# Nanobody design against a putative transcriptional regulator

The target was a putative transcriptional regulator from Gammaproteobacteria.

Target sequence: MSWDALRHCHSVYIFGVGSSGITALDMKHKLMRIGLRGDAVSNNHFMYMQATLLKAGDVAMGVSHSGTSPETVHSLRLARQAGATTVAITHNLGSPLCEEGRFFA

Starting nanobody, numbered sequentially like the target: QVQLVESGGGLVQAGGSLRLSCAASGYTSSIKAMGWYRQAPGKERELVAGIDVRSGSTYYADSVKGRFTISRDNAKNTVYLQMNSLKPEDTAVYYCAALVPDYGPRLYWGQGTQVTVSS

The two are predicted to dock like this:
Amino acid sequence: MSWDALRHCHSVYIFGVGSSGITALDMKHKLMRIGLRGDAVSNNHFMYMQATLLKAGDVAMGVSHSGTSPETVHSLRLARQAGATTVAITHNLGSPLCEEGRFFA
Amino acid sequence: QVQLVESGGGLVQAGGSLRLSCAASGYTSSIKAMGWYRQAPGKERELVAGIDVRSGSTYYADSVKGRFTISRDNAKNTVYLQMNSLKPEDTAVYYCAALVPDYGPRLYWGQGTQVTVSS
């Protein structure tokens, strides 16, 4: 994902559970420091409803070390189906998470 | 705080219809979205349908597309789930949920209403 996509996006939503939820919160804080609107969501059912209601111009990032966390994969799929630009943040390029969003190392 | 009360569940034969209602009360102006989840015995709770309060945009799970319709009555702060062509696989407790995102985001839940579809 490019800086241009982030600069012009309406909002950024960052999904992650467990330790990846802490990573998601850290990313939210970093986005806020550079003036981008964002939120981090780590409750699975909140993630699902939020993801389904995104639109073109929103960015959804899924954070999962393995790329296999079912809650995060499902949320990113829902966000992609809703029309958001989706980004996978993982150590595993061959993982299910990367099927739902563009890999970002 | 937001309180949600579901109604409309019951026993119905396969192929039948039910209409669920969820009335929201309390600080309802902060609700961004409402939706329906369901939980069958031994399974995880799953999102079935959602509606954005402002835009009216809707979401449906693949398993219910074409059979279920979510709608909202703005005047009554009530969402509905019209369930047609019901299957035994739709048997579950159905929960209304409301999303309140800003600063301390929360998902509020109703108590649930049982839907049982017999063959």

All structures and binding outcomes here were computed, and none came from measurement.

## The binder loops along the target's H45–L53 stretch

The first mutant, L107A, was predicted to bind about as well as the starting design, which remained the running best. In CDR3, L107 had rested against target H45, F46 and M49, whereas alanine reached only F46. The pose shifted, and binder W109 gained target F46 while binder L99 lost target M49.

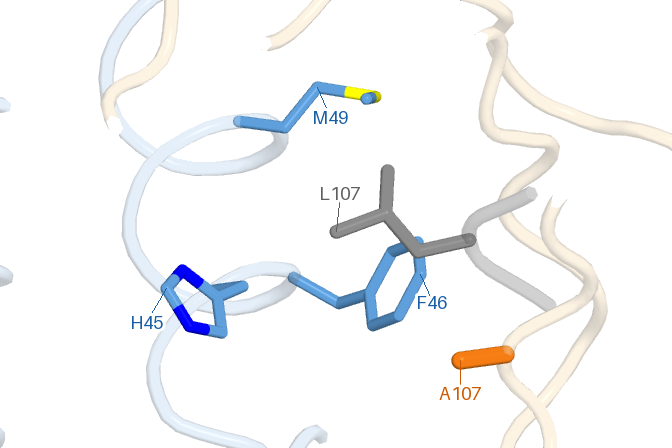
L107A beside target H45, F46 and M49, with the old side chain gray, the new one orange and target residues blue. Only one of the repeated predictions is pictured each time, with dashes for its possible hydrogen bonds; the text goes by what most predictions agree on, which may be fewer bonds.

In the G35D/L99M mutant, predicted recognition of the target was poorer. G35 in CDR1 had grazed target M49, and L99 in CDR3 had lain against F46, M49 and Q50. The mutant could not be placed reliably. A carboxylate beside methionine may have been costly, but neither edit was tested alone.

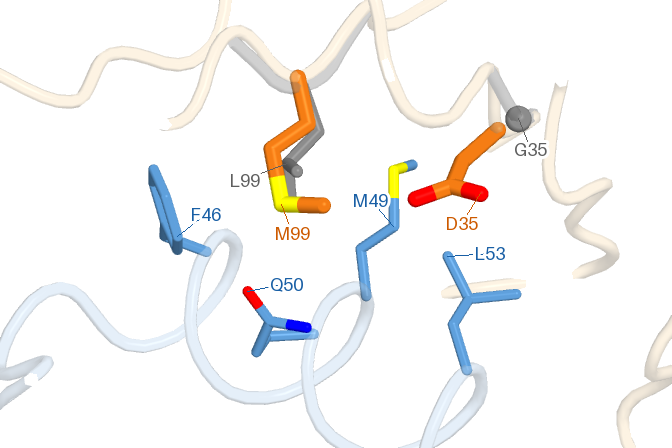
G35D/L99M overlaid on the earlier pose, with target F46, M49, Q50 and L53.

D52Y/L107I destabilized the modelled complex. It put a large ring at a CDR2 position that had skimmed target L53, and changed the branching of the leucine that met target H45, F46 and M49. With no dependable pose, the cause remained open.

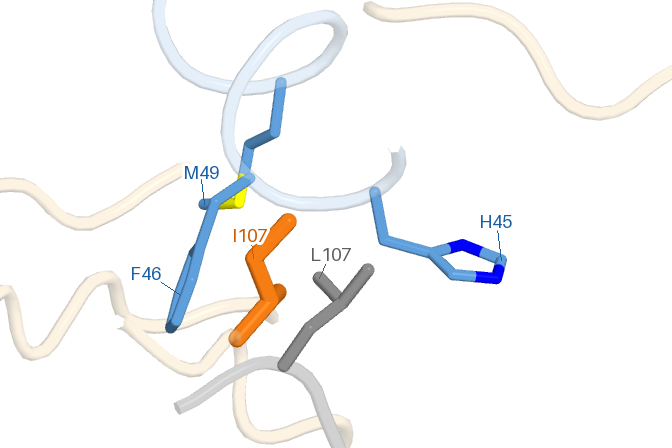
L107I with target H45, F46 and M49.

Predicted binding deteriorated after A33L/L99Y. A33 in CDR1 had lightly touched target M49 and L53, and binder L99 also met M49. Enlarging both may have crowded that patch, although the new placement was too uncertain to show it.

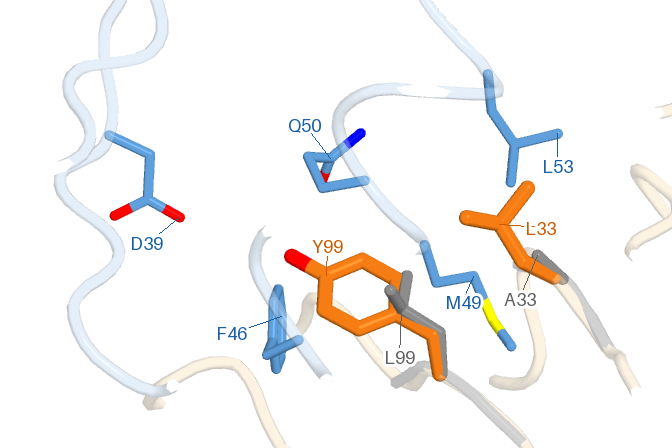
A33L/L99Y overlaid on the earlier pose, near target F46, M49, Q50 and L53.

With D52P/P105G, the binder was expected to hold the target much as the running best did. In a shifted pose, P52 lay against target F46, replacing aspartate's slight contact with L53. In CDR3, G105 brushed target T52, where proline had lacked a steady partner. Neither edit was kept.

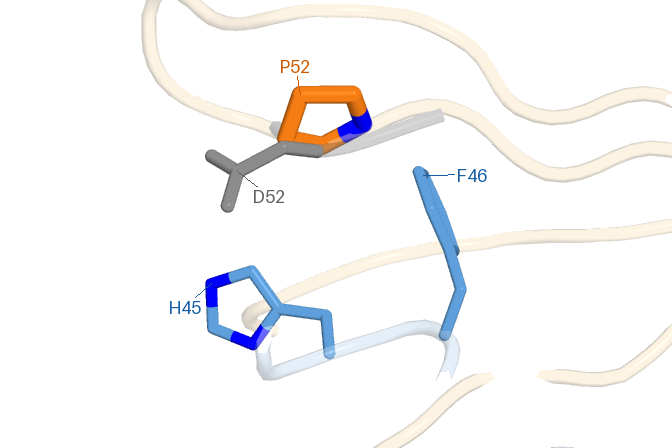
D52P with target H45 and F46, the old binder overlaid on the new pose.

In the D52N/Y59H mutant, computed recognition was poorer. These CDR2 edits removed a charge near target L53 and shrank the ring that had leaned on target T52. No reliable pose emerged to show which mattered.

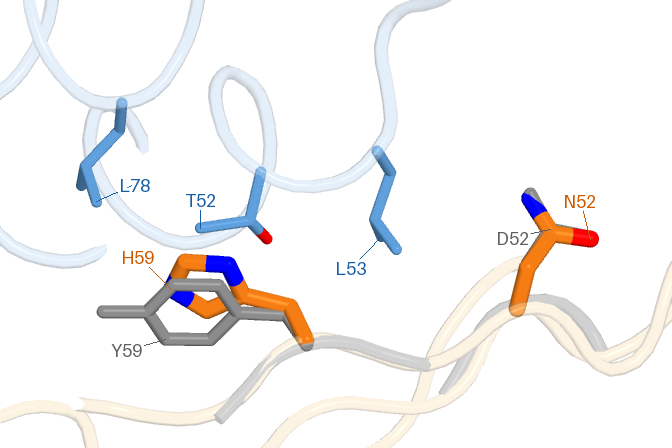
D52N/Y59H overlaid on the earlier pose, with target T52, L53 and L78.

G35M/V100I made the predicted complex less stable. Binder G35 had only grazed target M49, and V100 in CDR3 had done the same with target F46. Both edits added hydrophobic bulk, perhaps more than would fit, and the pose became uncertain.

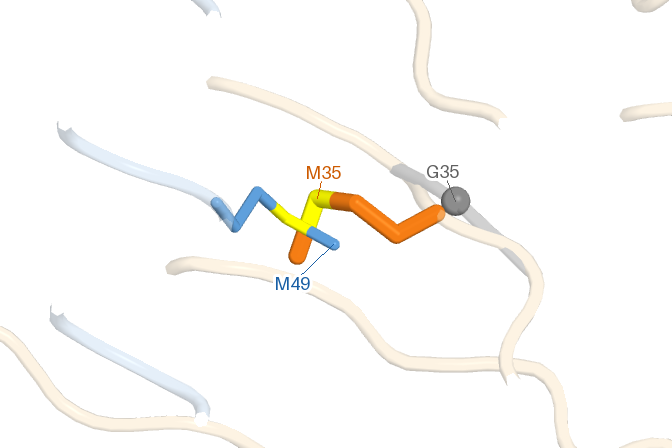
G35M overlaid on the earlier pose, beside target M49.

Modelled binding remained comparable after P105D, which was not carried forward. Unlike the proline, the aspartate settled against target F46, and in the shifted pose framework L47 gained target T52. Several poses had now fared alike, suggesting that none was strongly preferred.

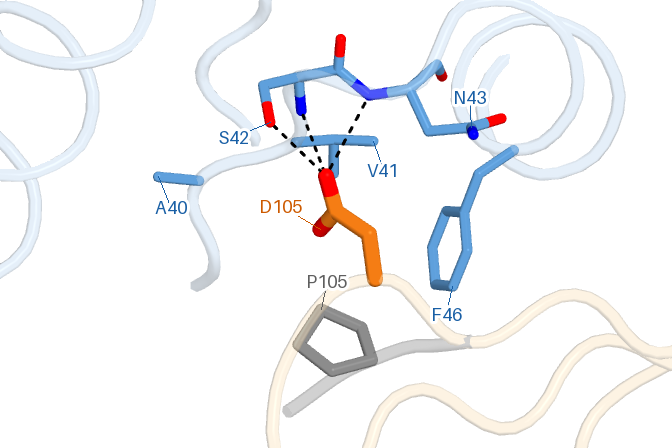
P105D near target V41, S42, N43 and F46, the old binder overlaid on the new pose.

G35D/P105I was predicted to bind more loosely, and its placement was unresolved. Binder P105 had no steady contact and had tolerated other replacements, whereas every mutant that replaced G35, next to target M49, had lost ground. That cast suspicion on G35D without isolating it.

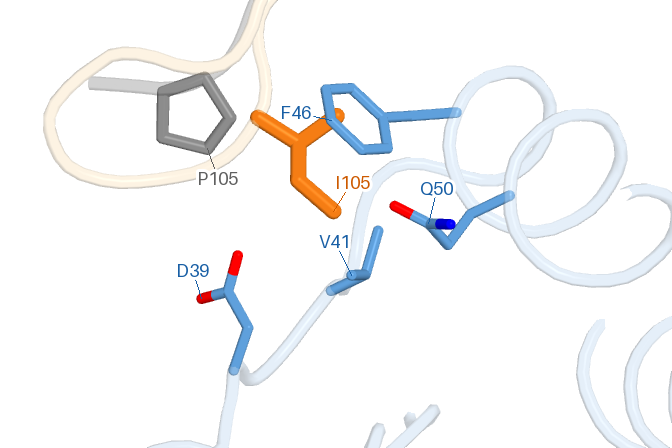
P105I overlaid on the earlier pose, with target D39, V41, F46 and Q50.

## CDR2 and its surroundings

In the S55D mutant, predicted recognition was better, and it became the running best. Neither serine nor aspartate at this CDR2 position held a steady target contact, so direct contacts did not explain the gain. The binder did sit differently afterwards, with its D52 at target N43 and H45 and its Y59 at target D39 and F46.

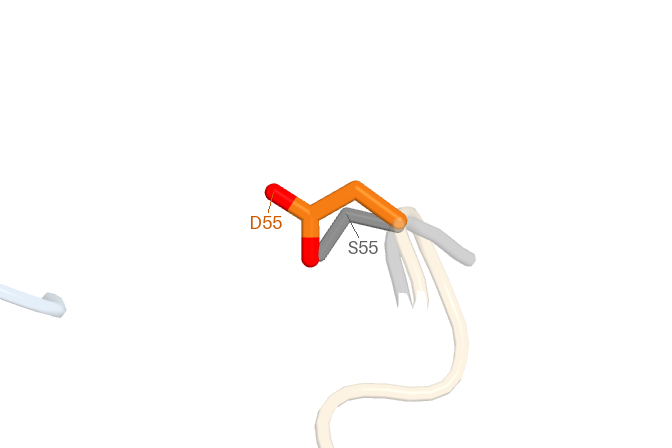
S55D, the old binder overlaid on the new pose, with no target residue near enough to draw.

D52R greatly destabilized the modelled complex, leaving no trustworthy pose. Binder D52 had hydrogen-bonded to target N43 and H45. Arginine is longer, positive and a donor rather than an acceptor, so it probably could not reproduce that pairing.

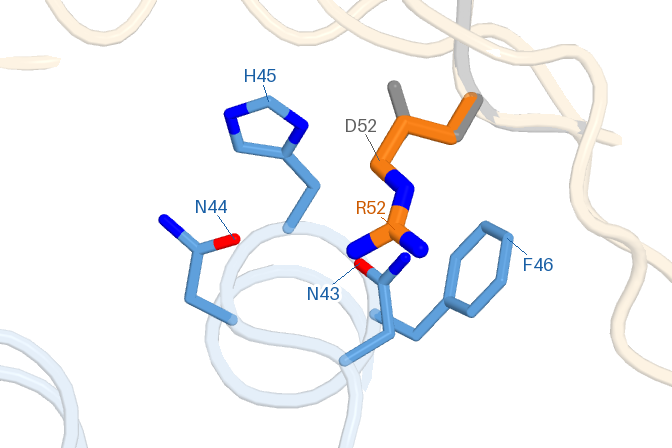
D52R overlaid on the earlier pose, with target N43, N44, H45 and F46.

Predicted binding deteriorated after Y59N. The tyrosine had hydrogen-bonded to target D39 while resting against F46, and asparagine retained only the F46 contact. The shorter side chain apparently lacked the reach to serve both.

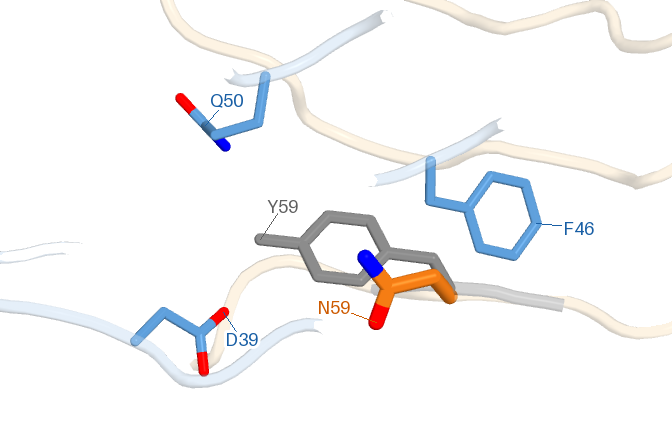
Y59N with target D39, F46 and Q50.

G50D/P101L was expected to bind far more loosely. G50 in CDR2 had just reached target F46, and P101 in CDR3 had skimmed target H45. Burying a charge beside the phenyl ring was a plausible cause, but the edits came together and gave no reliable pose.

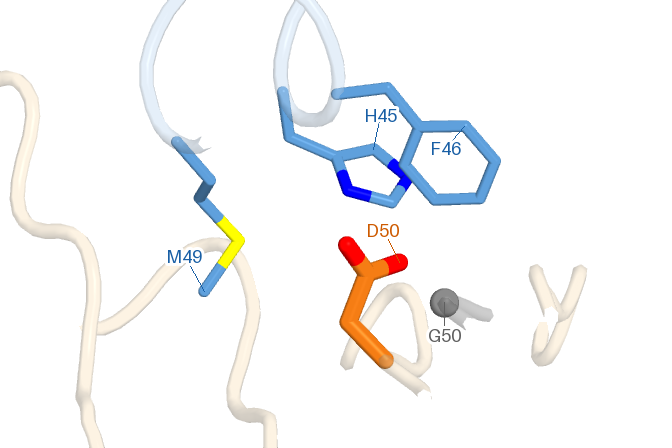
G50D with target H45, F46 and M49.

In the T58I/P101E mutant, computed recognition was better, and both edits joined S55D in the running best. Position 58 in CDR2 grazed target F46 before and after, while E101 kept a light touch on target H45 and added one on Y48. Such small contact changes did not explain the gain or single out either edit.

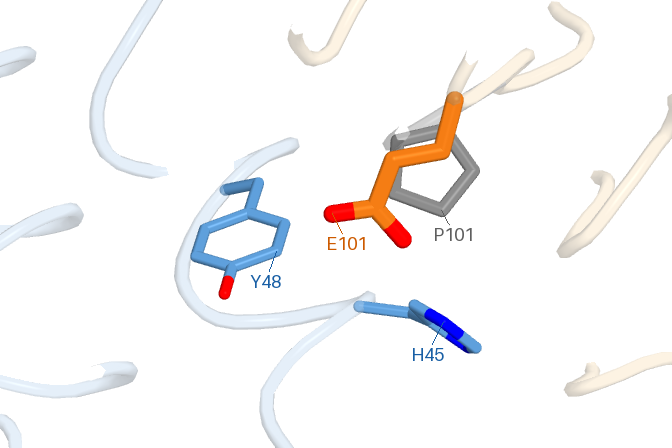
P101E with target H45 and Y48.

K32R/G50K destabilized the predicted complex. The binder adopted a different pose, in which CDR1 position 32 exchanged target H45 for L53. Binder G50 had been close to target F46, but K50 lay along M49, T52 and L53 and hydrogen-bonded to the T52 backbone. These new contacts seemingly did not compensate for leaving the earlier arrangement.

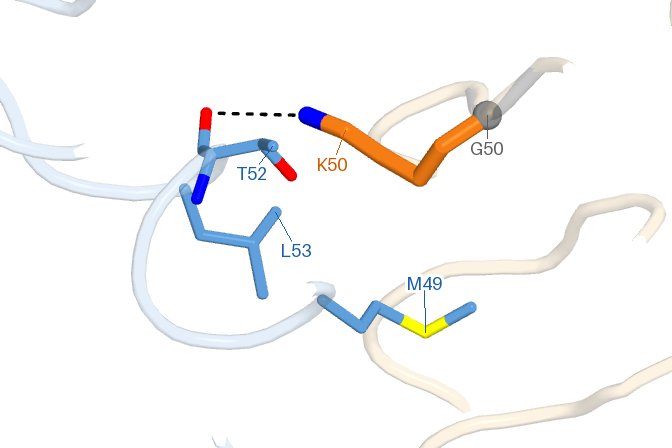
G50K with target M49, T52 and L53, the old binder overlaid on the new pose.

Modelled binding improved after I51W/S57D, and this CDR2 pair entered the running best. S57 had only brushed target N43 and F46, whereas D57 hydrogen-bonded to the first and pressed against the second. W51, like the isoleucine, hardly reached F46. Nearby, binder D52 gained packing with target F46, and binder R54 gained a hydrogen bond to target N44 and contact with H45. A carboxylate suits the amide of N43, but the tryptophan may also have helped seat the loop.

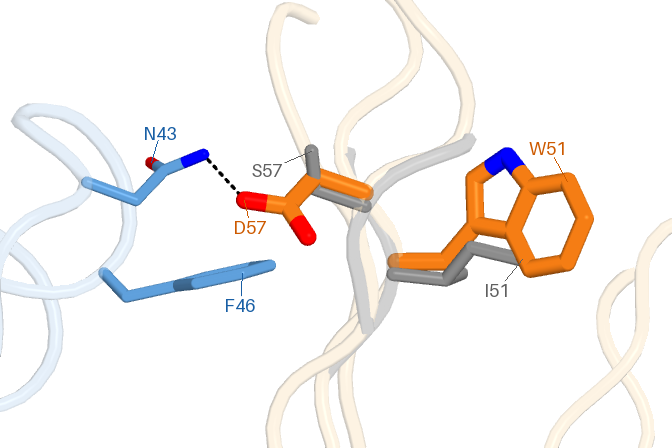
I51W/S57D with target N43 and F46.

## CDR3 beside target Y48 and M49

L107Y was predicted to bind much more loosely. In this pose the leucine had made only glancing contact with target M49 and T52. Tyrosine packed against both and hydrogen-bonded to the target Y48 backbone, but binder L99 lost target Y48 and framework W109 lost target L53. The larger ring probably made its contacts at its neighbours' expense.

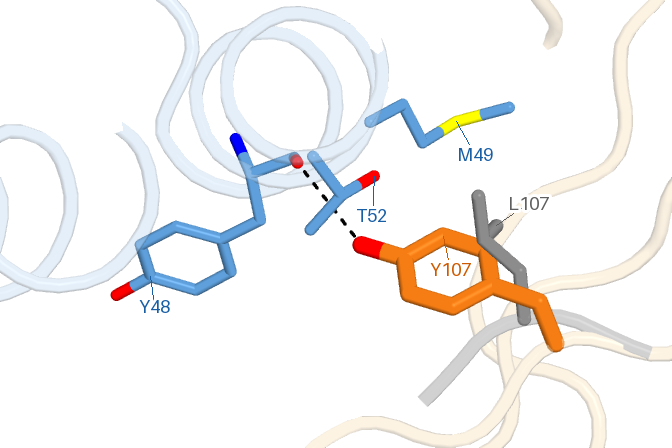
L107Y with target Y48, M49 and T52.

In the M34D/L99F mutant, predicted recognition was essentially intact. F99 met target H45, Y48 and M49 as leucine had, and CDR1 position 34 still grazed M49. Binder Y37 lost its hydrogen bond to the target M49 backbone, while binder R45 and P105 lost target L53 and Y48, respectively. The contacts did not explain why these losses cost so little, and the edits were not kept.

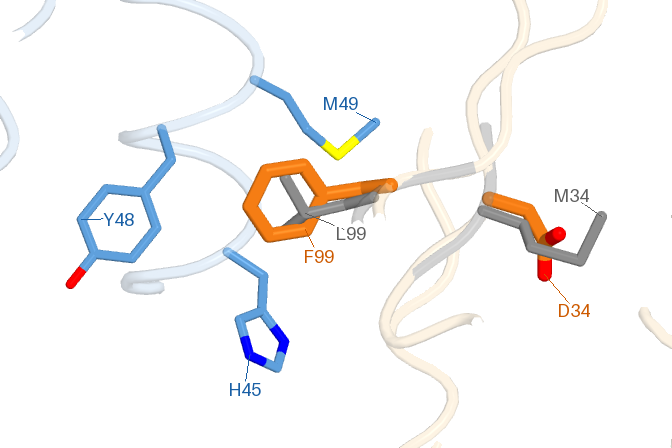
M34D/L99F with target H45, Y48 and M49.

E101L left the modelled complex about as stable as before, and the running best stood. Glutamate had by then come to rest against target Y48, and leucine did likewise, suggesting that this contact did not need a negative charge.

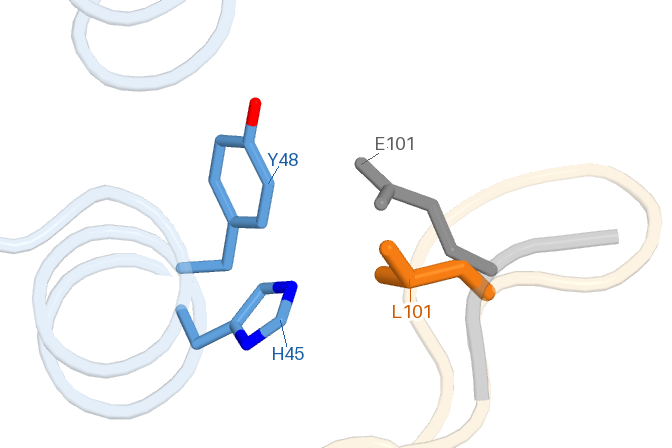
E101L with target H45 and Y48.

## The interface as a whole

The best design overall was I51W/S55D/S57D/T58I/P101E. It was predicted to bind far better than the starting nanobody, with moderate confidence in its modelled interface.

Final sequence: QVQLVESGGGLVQAGGSLRLSCAASGYTSSIKAMGWYRQAPGKERELVAGWDVRDGDIYYADSVKGRFTISRDNAKNTVYLQMNSLKPEDTAVYYCAALVEDYGPRLYWGQGTQVTVSS

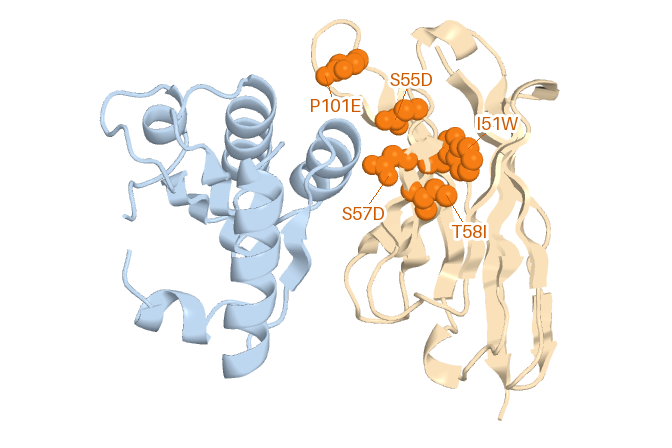
The final complex, with the target pale blue, the binder pale orange and side chains that differ from the start as orange spheres.

The predictions favored an acidic CDR2 facing target N43 through F46. Short hydrogen-bond acceptors suited binder positions 52 and 57, where both aspartates engaged target N43 and D52 also engaged H45. Binder R54 bonded to target N44, and binder K32 lay against target H45. Position 59 did better with tyrosine, long enough to span target D39 and F46. S55D was the only retained edit shown to help alone, despite having no steady contact.

The other side of the interface relied mostly on packing. Binder L99 covered target H45, Y48 and M49, and binder P105 met target Y48 and L78. Framework Y37, R45, L47 and W109 between them covered target M49 and L53. Leucine or phenylalanine served at binder position 99, and glutamate or leucine at 101. At the edge, framework D62 formed a salt bridge with target K28, although it also sat near the like charge of target D39, as binder K65 did near K28. No mutant probed those pairs.

The predictions argued against arginine at binder position 52, asparagine at 59 and tyrosine at 107. They also favored keeping glycine at 35 and 50, though that evidence came only from paired edits and, for 35, from the starting pose. Overall, they favored preserving the CDR2 hydrogen bonds and the packing around them over adding bulk to gain contacts at a single position.